# Fitting a minibinder to the helical surface of Gp23

Leucines favor cover from water, while charged and amide side chains need either water or a polar partner. The site on Gp23 considered here mixes both kinds on a mostly helical surface, with leucines lying among glutamines, lysines and acidic residues. A binder has to cover the greasy parts without stranding the polar groups beside them.

The Gp23 target sequence: MNILEVTQKLSQLKKQKSEVIAKQQLIQKQAKQYEGTDPVALKESAKELLYWLDVEQEVNREIKKFIKLSKLEEMKHVKKEASLH

The starting minibinder, 67 residues long: MSKKEEEELRERFLDLLALFMAKGPSEDFERVIAEYVDLAPKGHGLADLVKFLEKELKEFEERKAAQ

The predicted pose of the binder on its target:
């Protein structure tokens, strides 16, 4: 995977993270209407929030992975250019 | 930590999360959520985060009862 492909993947992952965070915020906002009136709906909202928190953790791990790959690909490119000279 | 112990901690975290959502967001609640996302994947962080939520909930209930 080249540096351009890694950079494009990182951009996609950061967009995914923003969408996941927006979903979490919507869940929290909607869950407030259940306070004191619908404890079953509130618990289901907490389950949904936890699912999206777990998704954010996975996206964060993928971002860290591709940042590491980007640095490795840059190091390979530098070594290859040095050996040609 | 075993898979069963990790599942039990997640269920306990879920119960605490529902209680905090019911009481409304606070700066402490928002901080705890951010810590979960950054720290919790290894059970070690999850156990500590559950303990932190239990403490914060107890202190919140004590403050509310004192009003």
């Amino acid at each position: 995977m080249n540096i351009l492909e890694v950079t494009q993947k990182l951009s996609q992952l950061k967009k995914q993270k923003s969408e996941v965070i927006a979903k979490q915020q919507l869940i929290q906002k909607q869950a407030k209407q259940y306070e004191g009136t619908d404890p079953v709906a509130l618990k289901e909202s907490a389950k949904e929030l936890l699912y999206w928190l777990d998704v954010e953790q996975e996206v964060n791990r993928e971002i860290k992975k591709f940042i590491k790959l980007s640095k490795l690909e840059e190091m390979k490119h530098v070594k290859k250019e040095a050996s040609l000279h | 930590m075993s898979k069963k112990e990790e599942e039990e901690l997640r269920e306990r975290f879920l119960d605490l999360l529902a209680l905090f959502m019911a009481k409304g967001p606070s700066e402490d609640f928002e901080r705890v959520i951010a810590e979960y996302v950054d720290l919790a994947p290894k059970g070690h962080g999850l156990a500590d985060l559950v303990k932190f939520l239990e403490k914060e909930l107890k202190e919140f209930e004590e403050r509310k009862a004192a009003q």

All structures and binding effects described here were predicted by computation, and none was measured.

In the starting model, binder helix 1 laid F13, L14, L17, M21 and A22 along the target stretch from L42 to L50. Its R10 and D15 formed salt bridges with target D54 and K43, respectively. Binder helix 2 contributed I33, Y36 and V37 around target L50, L53 and E56. A script chose the substitutions, and each variant was built on and compared with the current lead, meaning the best design up to that point.

## Y36→S

Predicted affinity after Y36→S stood below that of the starting design. On binder helix 2, the tyrosine had rested against target L50 and L53 and hydrogen-bonded to target D54. Serine keeps a hydroxyl but has neither the ring nor the reach, which may explain the drop. The variant could not be placed reliably on the target, so its contacts remained unknown.

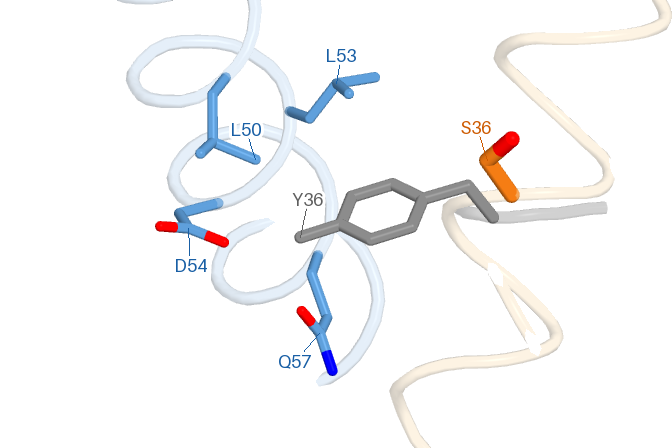
Y36→S beside target L50, L53, D54 and Q57, with the old side chain in gray, the new one in orange and target residues in blue. Throughout, dashed lines are the polar contacts of just the one model drawn; some don't hold up in repeat predictions, and the text doesn't count them.

## D15→Y

The binder bearing D15→Y was predicted to hold the target about as well as the starting design. The helix 1 aspartate had formed a salt bridge with target K43, whereas tyrosine found no lasting partner. Elsewhere, binder M21 picked up packing against target A31. Either the bridge was worth little or the new packing offset its loss. The starting design remained the lead.

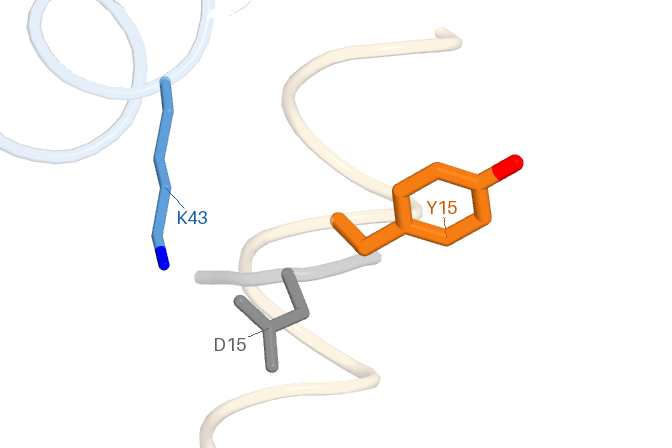
D15→Y shown with target K43.

## E30→R

With E30→R in place, the binder was expected to bind better. The glutamate on helix 2 had made no persistent contact with Gp23. Arginine lay against target I21, hydrogen-bonded to target Q24 and formed a salt bridge with target E56. Binder L17, M21 and K23 also gained packing against target L50, A31 and E35, respectively.

Arginine combines a long hydrocarbon stem with a positive, hydrogen-donating tip, which plausibly suited this mixed patch. The variant became the current lead.

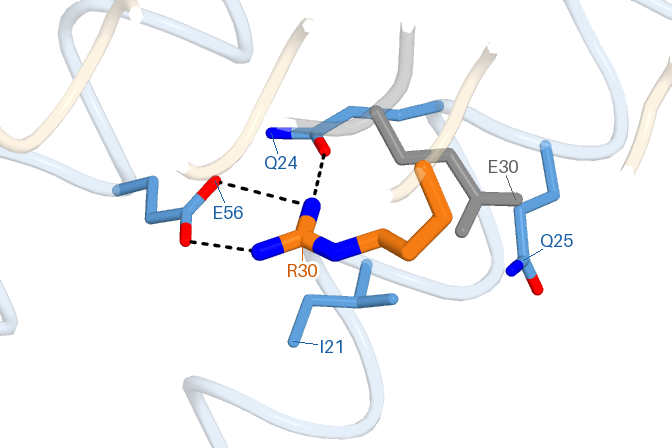
E30→R with target I21, Q24, Q25 and E56, the previous binder superimposed on the new pose.

## I33→S

For I33→S, the computed verdict was a roughly equivalent binder. The helix 2 isoleucine had packed against target L53, while the smaller serine only grazed target Q24 and L53. Binder L17 lost its contact with target L50, and the hydrogen bond from binder Y36 to target D54 reappeared. Removing a hydrophobic contact cost surprisingly little, perhaps because that bond compensated. The lead kept I33.

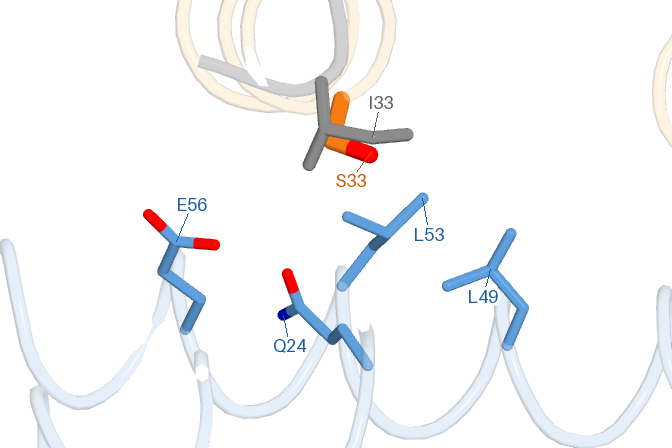
I33→S among target Q24, L49, L53 and E56.

## P41→D

Modelled affinity after P41→D rose far above that of the current lead. The proline, on binder helix 2, had no stable target partner. Aspartate packed against target Q57 and formed salt bridges with target R61 and K64. Backbone hydrogen bonds appeared from binder A22 to target K32 and from binder A40 to target Q57, and binder F29 gained contact with target Q25.

A carboxylate is a natural match for neighboring basic side chains. Removing proline, which cannot donate a backbone hydrogen bond, may also have let the helix settle differently. The variant did not separate these effects. It became the current lead, carrying E30→R/P41→D.

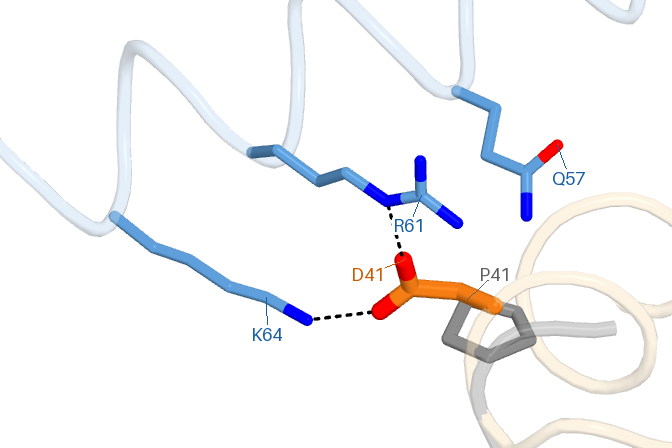
P41→D alongside target Q57, R61 and K64.

## R30→Q

The binder carrying R30→Q was predicted to grip the target less well than the current lead. Arginine had reached from helix 2 to target I21, Q24 and E56, but glutamine only leaned on target Q25. Farther along, binder A40 exchanged its backbone hydrogen bond to target Q57 for simple packing, and binder D41 lost its bridge to target R61. The shorter, neutral side chain seemed a poor stand-in, and R30 stayed.

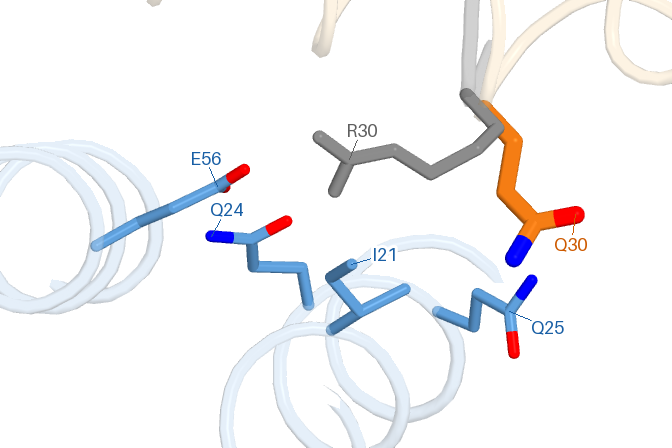
R30→Q near target I21, Q24, Q25 and E56.

## F29→L

With F29→L, the model pointed to weaker binding. The phenylalanine on binder helix 2 had spread across target Q24, Q25, Q28 and L49, and leucine retained only Q28. Binder I33 gained contact with target Q24, while binder V37 lost target L53. Hydrophobicity alone was apparently insufficient here, since a broad, flat ring can span surfaces that leucine cannot. The lead kept F29.

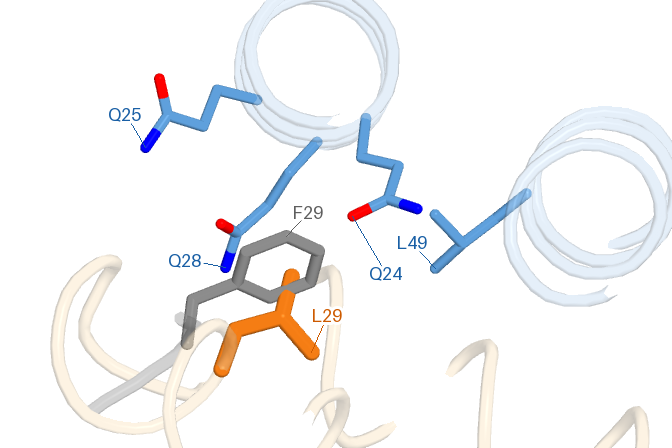
F29→L with target Q24, Q25, Q28 and L49.

## Y36→W

The Y36→W variant came out as an impaired binder in the prediction. In the current lead, this helix 2 tyrosine packed against target L53 alone, and tryptophan touched both L50 and L53. The contacts therefore did not explain the decline. With a smaller and a larger replacement both faring worse, tyrosine stayed.

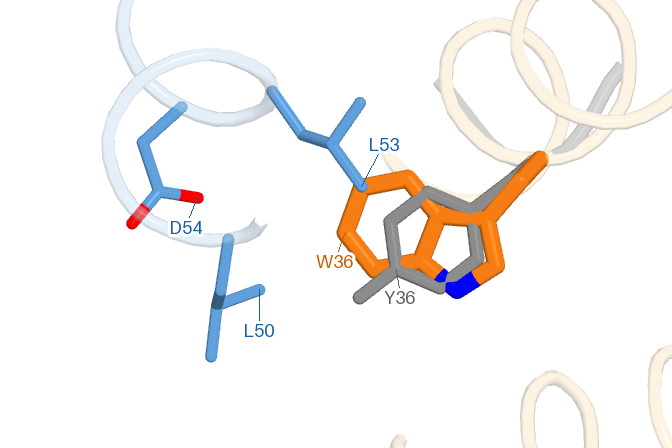
Y36→W beside target L50, L53 and D54.

## D41→W

Computed affinity after D41→W fell below that of the current lead. The helix 2 aspartate had touched target Q57 and paired with the charges of target R61 and K64. Tryptophan lay against target N60, R61 and K64 but could form no salt bridge. Binder F29 also lost target Q24 and Q25, and binder V37 lost target L53, although binder R30 gained target Q25. Covering this basic patch seemed less useful than offering it a small acidic group, and D41 was retained.

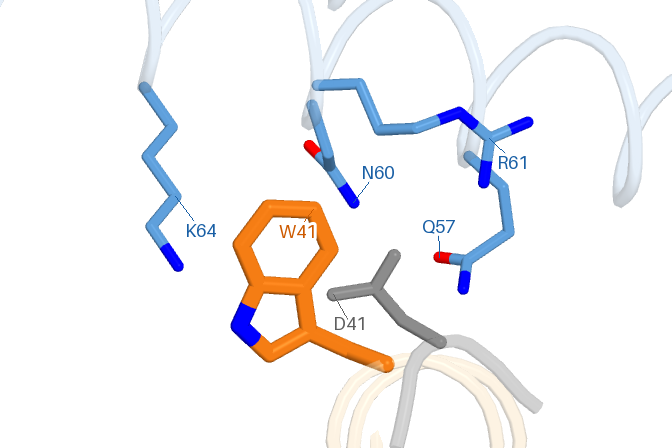
D41→W with target Q57, N60, R61 and K64.

## G24→N

The binder bearing G24→N was expected to stick about as well as the current lead. This glycine, in the loop between binder helices 1 and 2, had made a backbone hydrogen bond to target K32. Asparagine kept it and added another to target Q28. The loop evidently had room for a side chain, but the added bond brought no clear benefit, and the substitution was not carried forward.

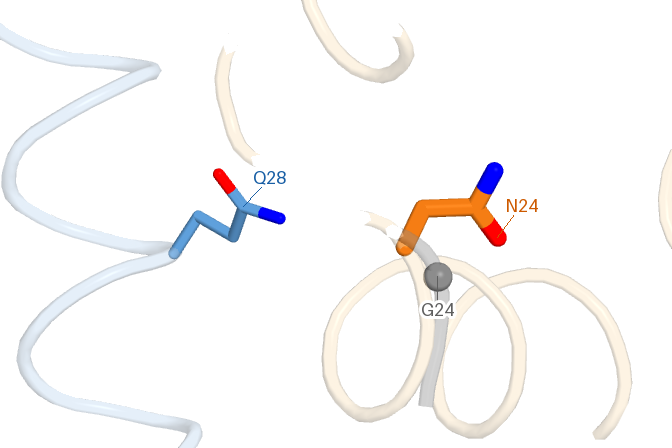
G24→N shown with target Q28.

## P25→M

With P25→M in place, predicted binding weakened. Proline and methionine alike only brushed target Q28 from the binder loop. The difference lay nearby, where binder A22 and G24 both lost their backbone hydrogen bonds to target K32. Proline restricts backbone motion, so it may have held the loop in a shape that presented those groups to the target. The lead kept P25.

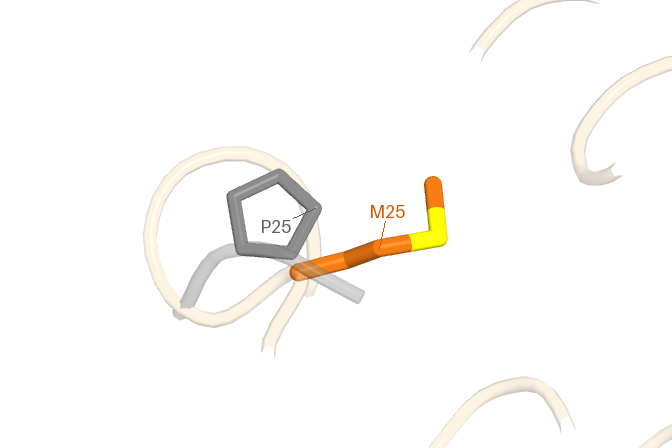
P25→M, with no target residue near enough to be drawn.

## R30→H

For R30→H, the computed verdict was a poorer binder. Histidine made only glancing contact with target Q25, giving up arginine's interactions with target I21, Q24 and E56. Along helix 2, binder V37 lost target L53 and Q57, and binder A40 lost its backbone bond to target Q57, while binder D41 gained a hydrogen bond to target N60. Histidine is shorter than arginine and mostly uncharged at neutral pH, so it probably shared glutamine's shortcomings. R30 again stayed.

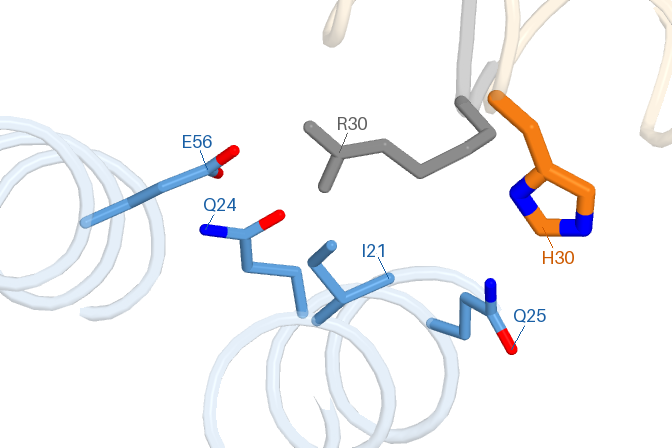
R30→H near target I21, Q24, Q25 and E56.

## G24→Q

Predicted affinity after G24→Q stood about level with that of the current lead. Like asparagine, glutamine preserved the binder loop's backbone hydrogen bond to target K32 and added one to target Q28. Binder M21 also gained a backbone bond to target Q28, and binder L14 packed against target K43. New hydrogen bonds replace bonds to water, which may be why they yielded so little. The lead was unchanged.

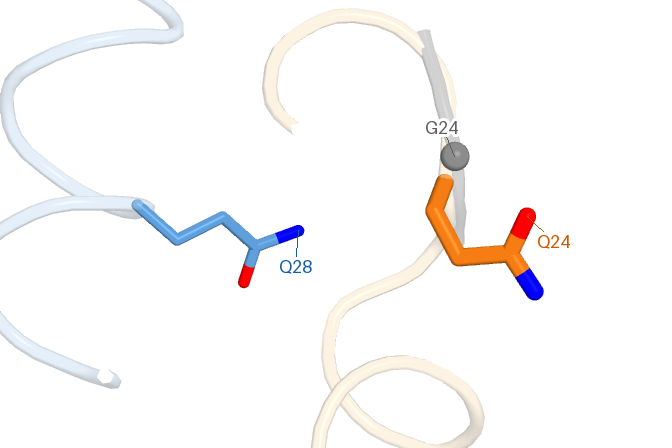
G24→Q shown with target Q28.

## G24→M

The binder carrying G24→M was predicted to hold the target better than the current lead. Where glycine had bonded to target K32, methionine made backbone hydrogen bonds to both Q28 and K32. As in the glutamine variant, binder M21 bonded to target Q28 and binder L14 met target K43. Binder L17 shifted from target A46 to L53, binder F29 lost target Q24, and binder R30 lost its salt bridge to target E56.

The loop's backbone bonds could not alone explain the gain, because asparagine and glutamine made them too. A subtle reseating that brought binder L17 onto target L53 was one possible cause. This variant became the current lead, carrying G24→M/E30→R/P41→D.

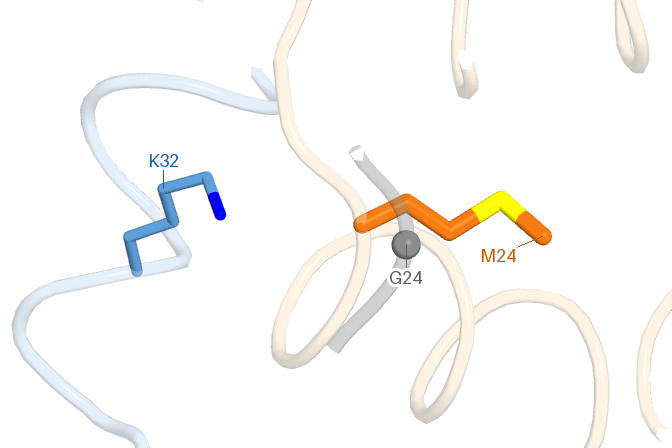
G24→M shown with target K32.

## R30→F

With R30→F, the binder was expected to bind far worse. In the new lead, the helix 2 arginine simply rested against target Q25. Phenylalanine spread over target Q24, Q25 and Q28, while binder L17 lost target L53.

The bridge to target E56 was already absent, so its loss could not be blamed. The ring may have screened the glutamine amides from water without offering hydrogen bonds in return, though the contacts left the size of the drop unexplained. Arginine stayed.

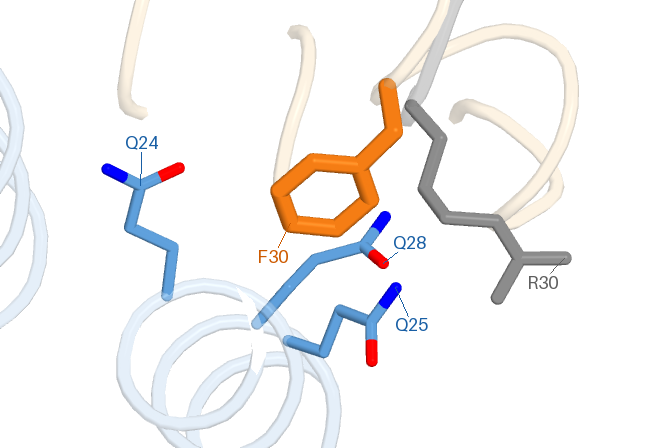
R30→F beside target Q24, Q25 and Q28.

## V37→K

The V37→K variant was a severely impaired binder in the prediction. The helix 2 valine had packed against target E56. Lysine kept that contact and added a salt bridge to it, along with packing on target L53 and a hydrogen bond to target Q24. However, binder L17 lost target L53, and binder M21 and M24 both lost their backbone bonds to target Q28. Accommodating a long, charged side chain apparently cost more across the interface than it gained locally, and the lead kept V37.

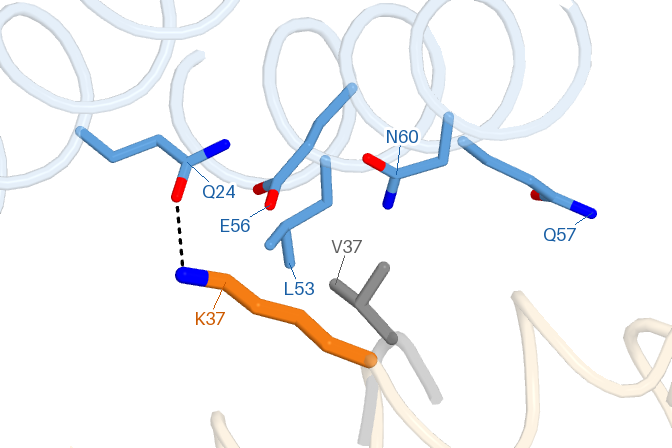
V37→K among target Q24, L53, E56, Q57 and N60.

## V37→M

Modelled affinity after V37→M was lower than that of the current lead. Methionine reached beyond valine's partner, target E56, to target L53 and Q57, with a backbone hydrogen bond to the latter. Binder R30 and D41 regained bridges to target E56 and R61, respectively. Meanwhile, binder L17 moved from target L49 to L50, binder R30 lost target Q25, and binder Y36 lost target L53. Together with the lysine result, this suggested that long side chains here disturbed the surrounding packing. Valine remained.

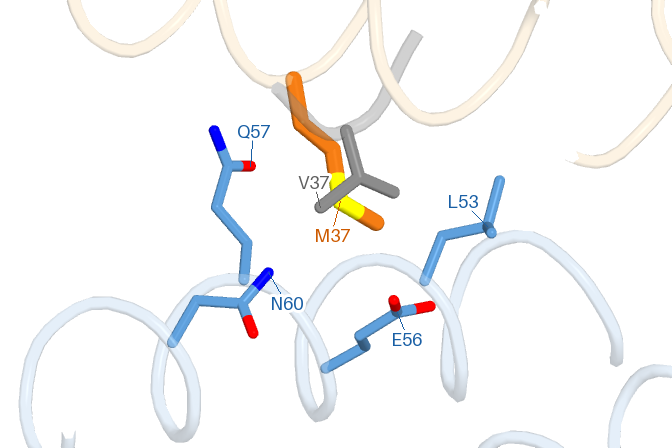
V37→M with target L53, E56, Q57 and N60.

## A18→F

The binder bearing A18→F was predicted to stick far less well than the current lead. Both side chains touched target L42 from binder helix 1. With the ring present, however, binder L14, L17 and A22 lost their contacts with target K43, L53 and L42, respectively. Phenylalanine probably acted as a wedge where alanine had allowed the helices to sit close. A18 was kept.

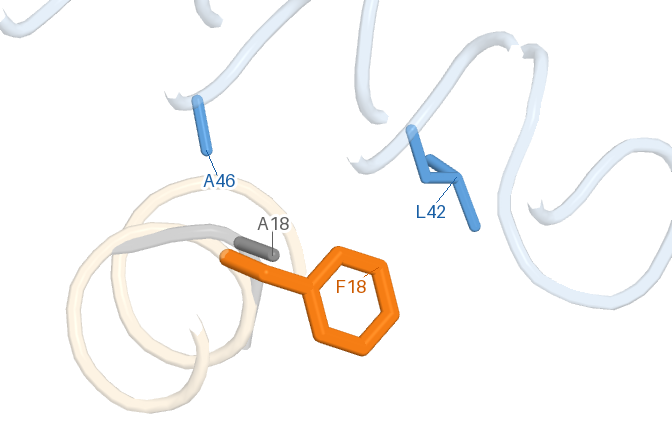
A18→F beside target L42 and A46.

## D15→Q

With D15→Q in place, expected binding was about the same. Glutamine gave up the helix 1 aspartate's salt bridge to target K43 and made no consistent contact of its own. Binder L14 also lost its packing against that lysine. As with tyrosine at this position, the bridge appeared dispensable, perhaps because water competed well for both charges. The substitution was not carried forward.

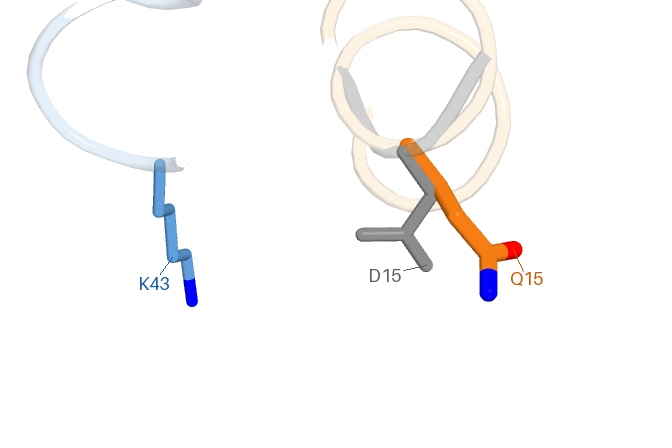
D15→Q shown with target K43.

## G24→M/E30→R/P41→D

The best design overall carried G24→M/E30→R/P41→D. Its predicted binding ranked far above that of the starting design, and its interface was modelled with confidence.

Its sequence: MSKKEEEELRERFLDLLALFMAKMPSEDFRRVIAEYVDLADKGHGLADLVKFLEKELKEFEERKAAQ

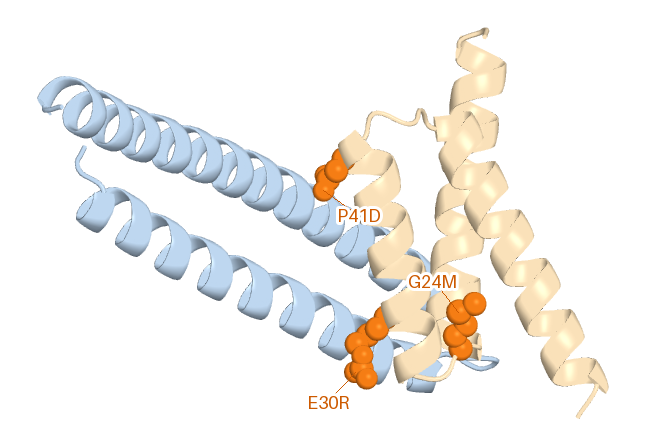
The whole final complex, with Gp23 in pale blue, the binder in pale orange and the side chains of G24→M/E30→R/P41→D as orange spheres.

## What Gp23 wants from a binder

The predictions favored a close-fitting hydrophobic center with polar partners around it. In the final model, binder F13, L14, L17, A18, M21 and A22 covered the target helix from L42 to L53. Of these only position 18 was varied, and small alanine did much better than a bulky ring. On binder helix 2, the preferred residues were an aromatic F29 against target Q28 and L49, a tyrosine at 36 against target L53, and a compact V37 against target E56.

Toward the edges, the predictions favored arginine at binder position 30, near the target's glutamines, and aspartate at 41, near target N60, R61 and K64. Both arrived with salt bridges, yet in the final model R30 rested on target Q25 and D41 hydrogen-bonded to target N60, so the residue choices were better supported than any particular pairing. In the binder loop, proline was favored at 25 and methionine at 24, with backbone bonds to target Q28 and K32. Binder positions 15 and 33 tolerated the replacements tried.

The predictions argued against bulk at binder positions 18 and 41, long side chains at 37, a smaller residue at 29, neutral replacements for R30, and giving up P25 or Y36. Several variants added contacts at the substituted residue and still had weaker predicted binding, so a side chain was best judged by how the whole interface fitted around it.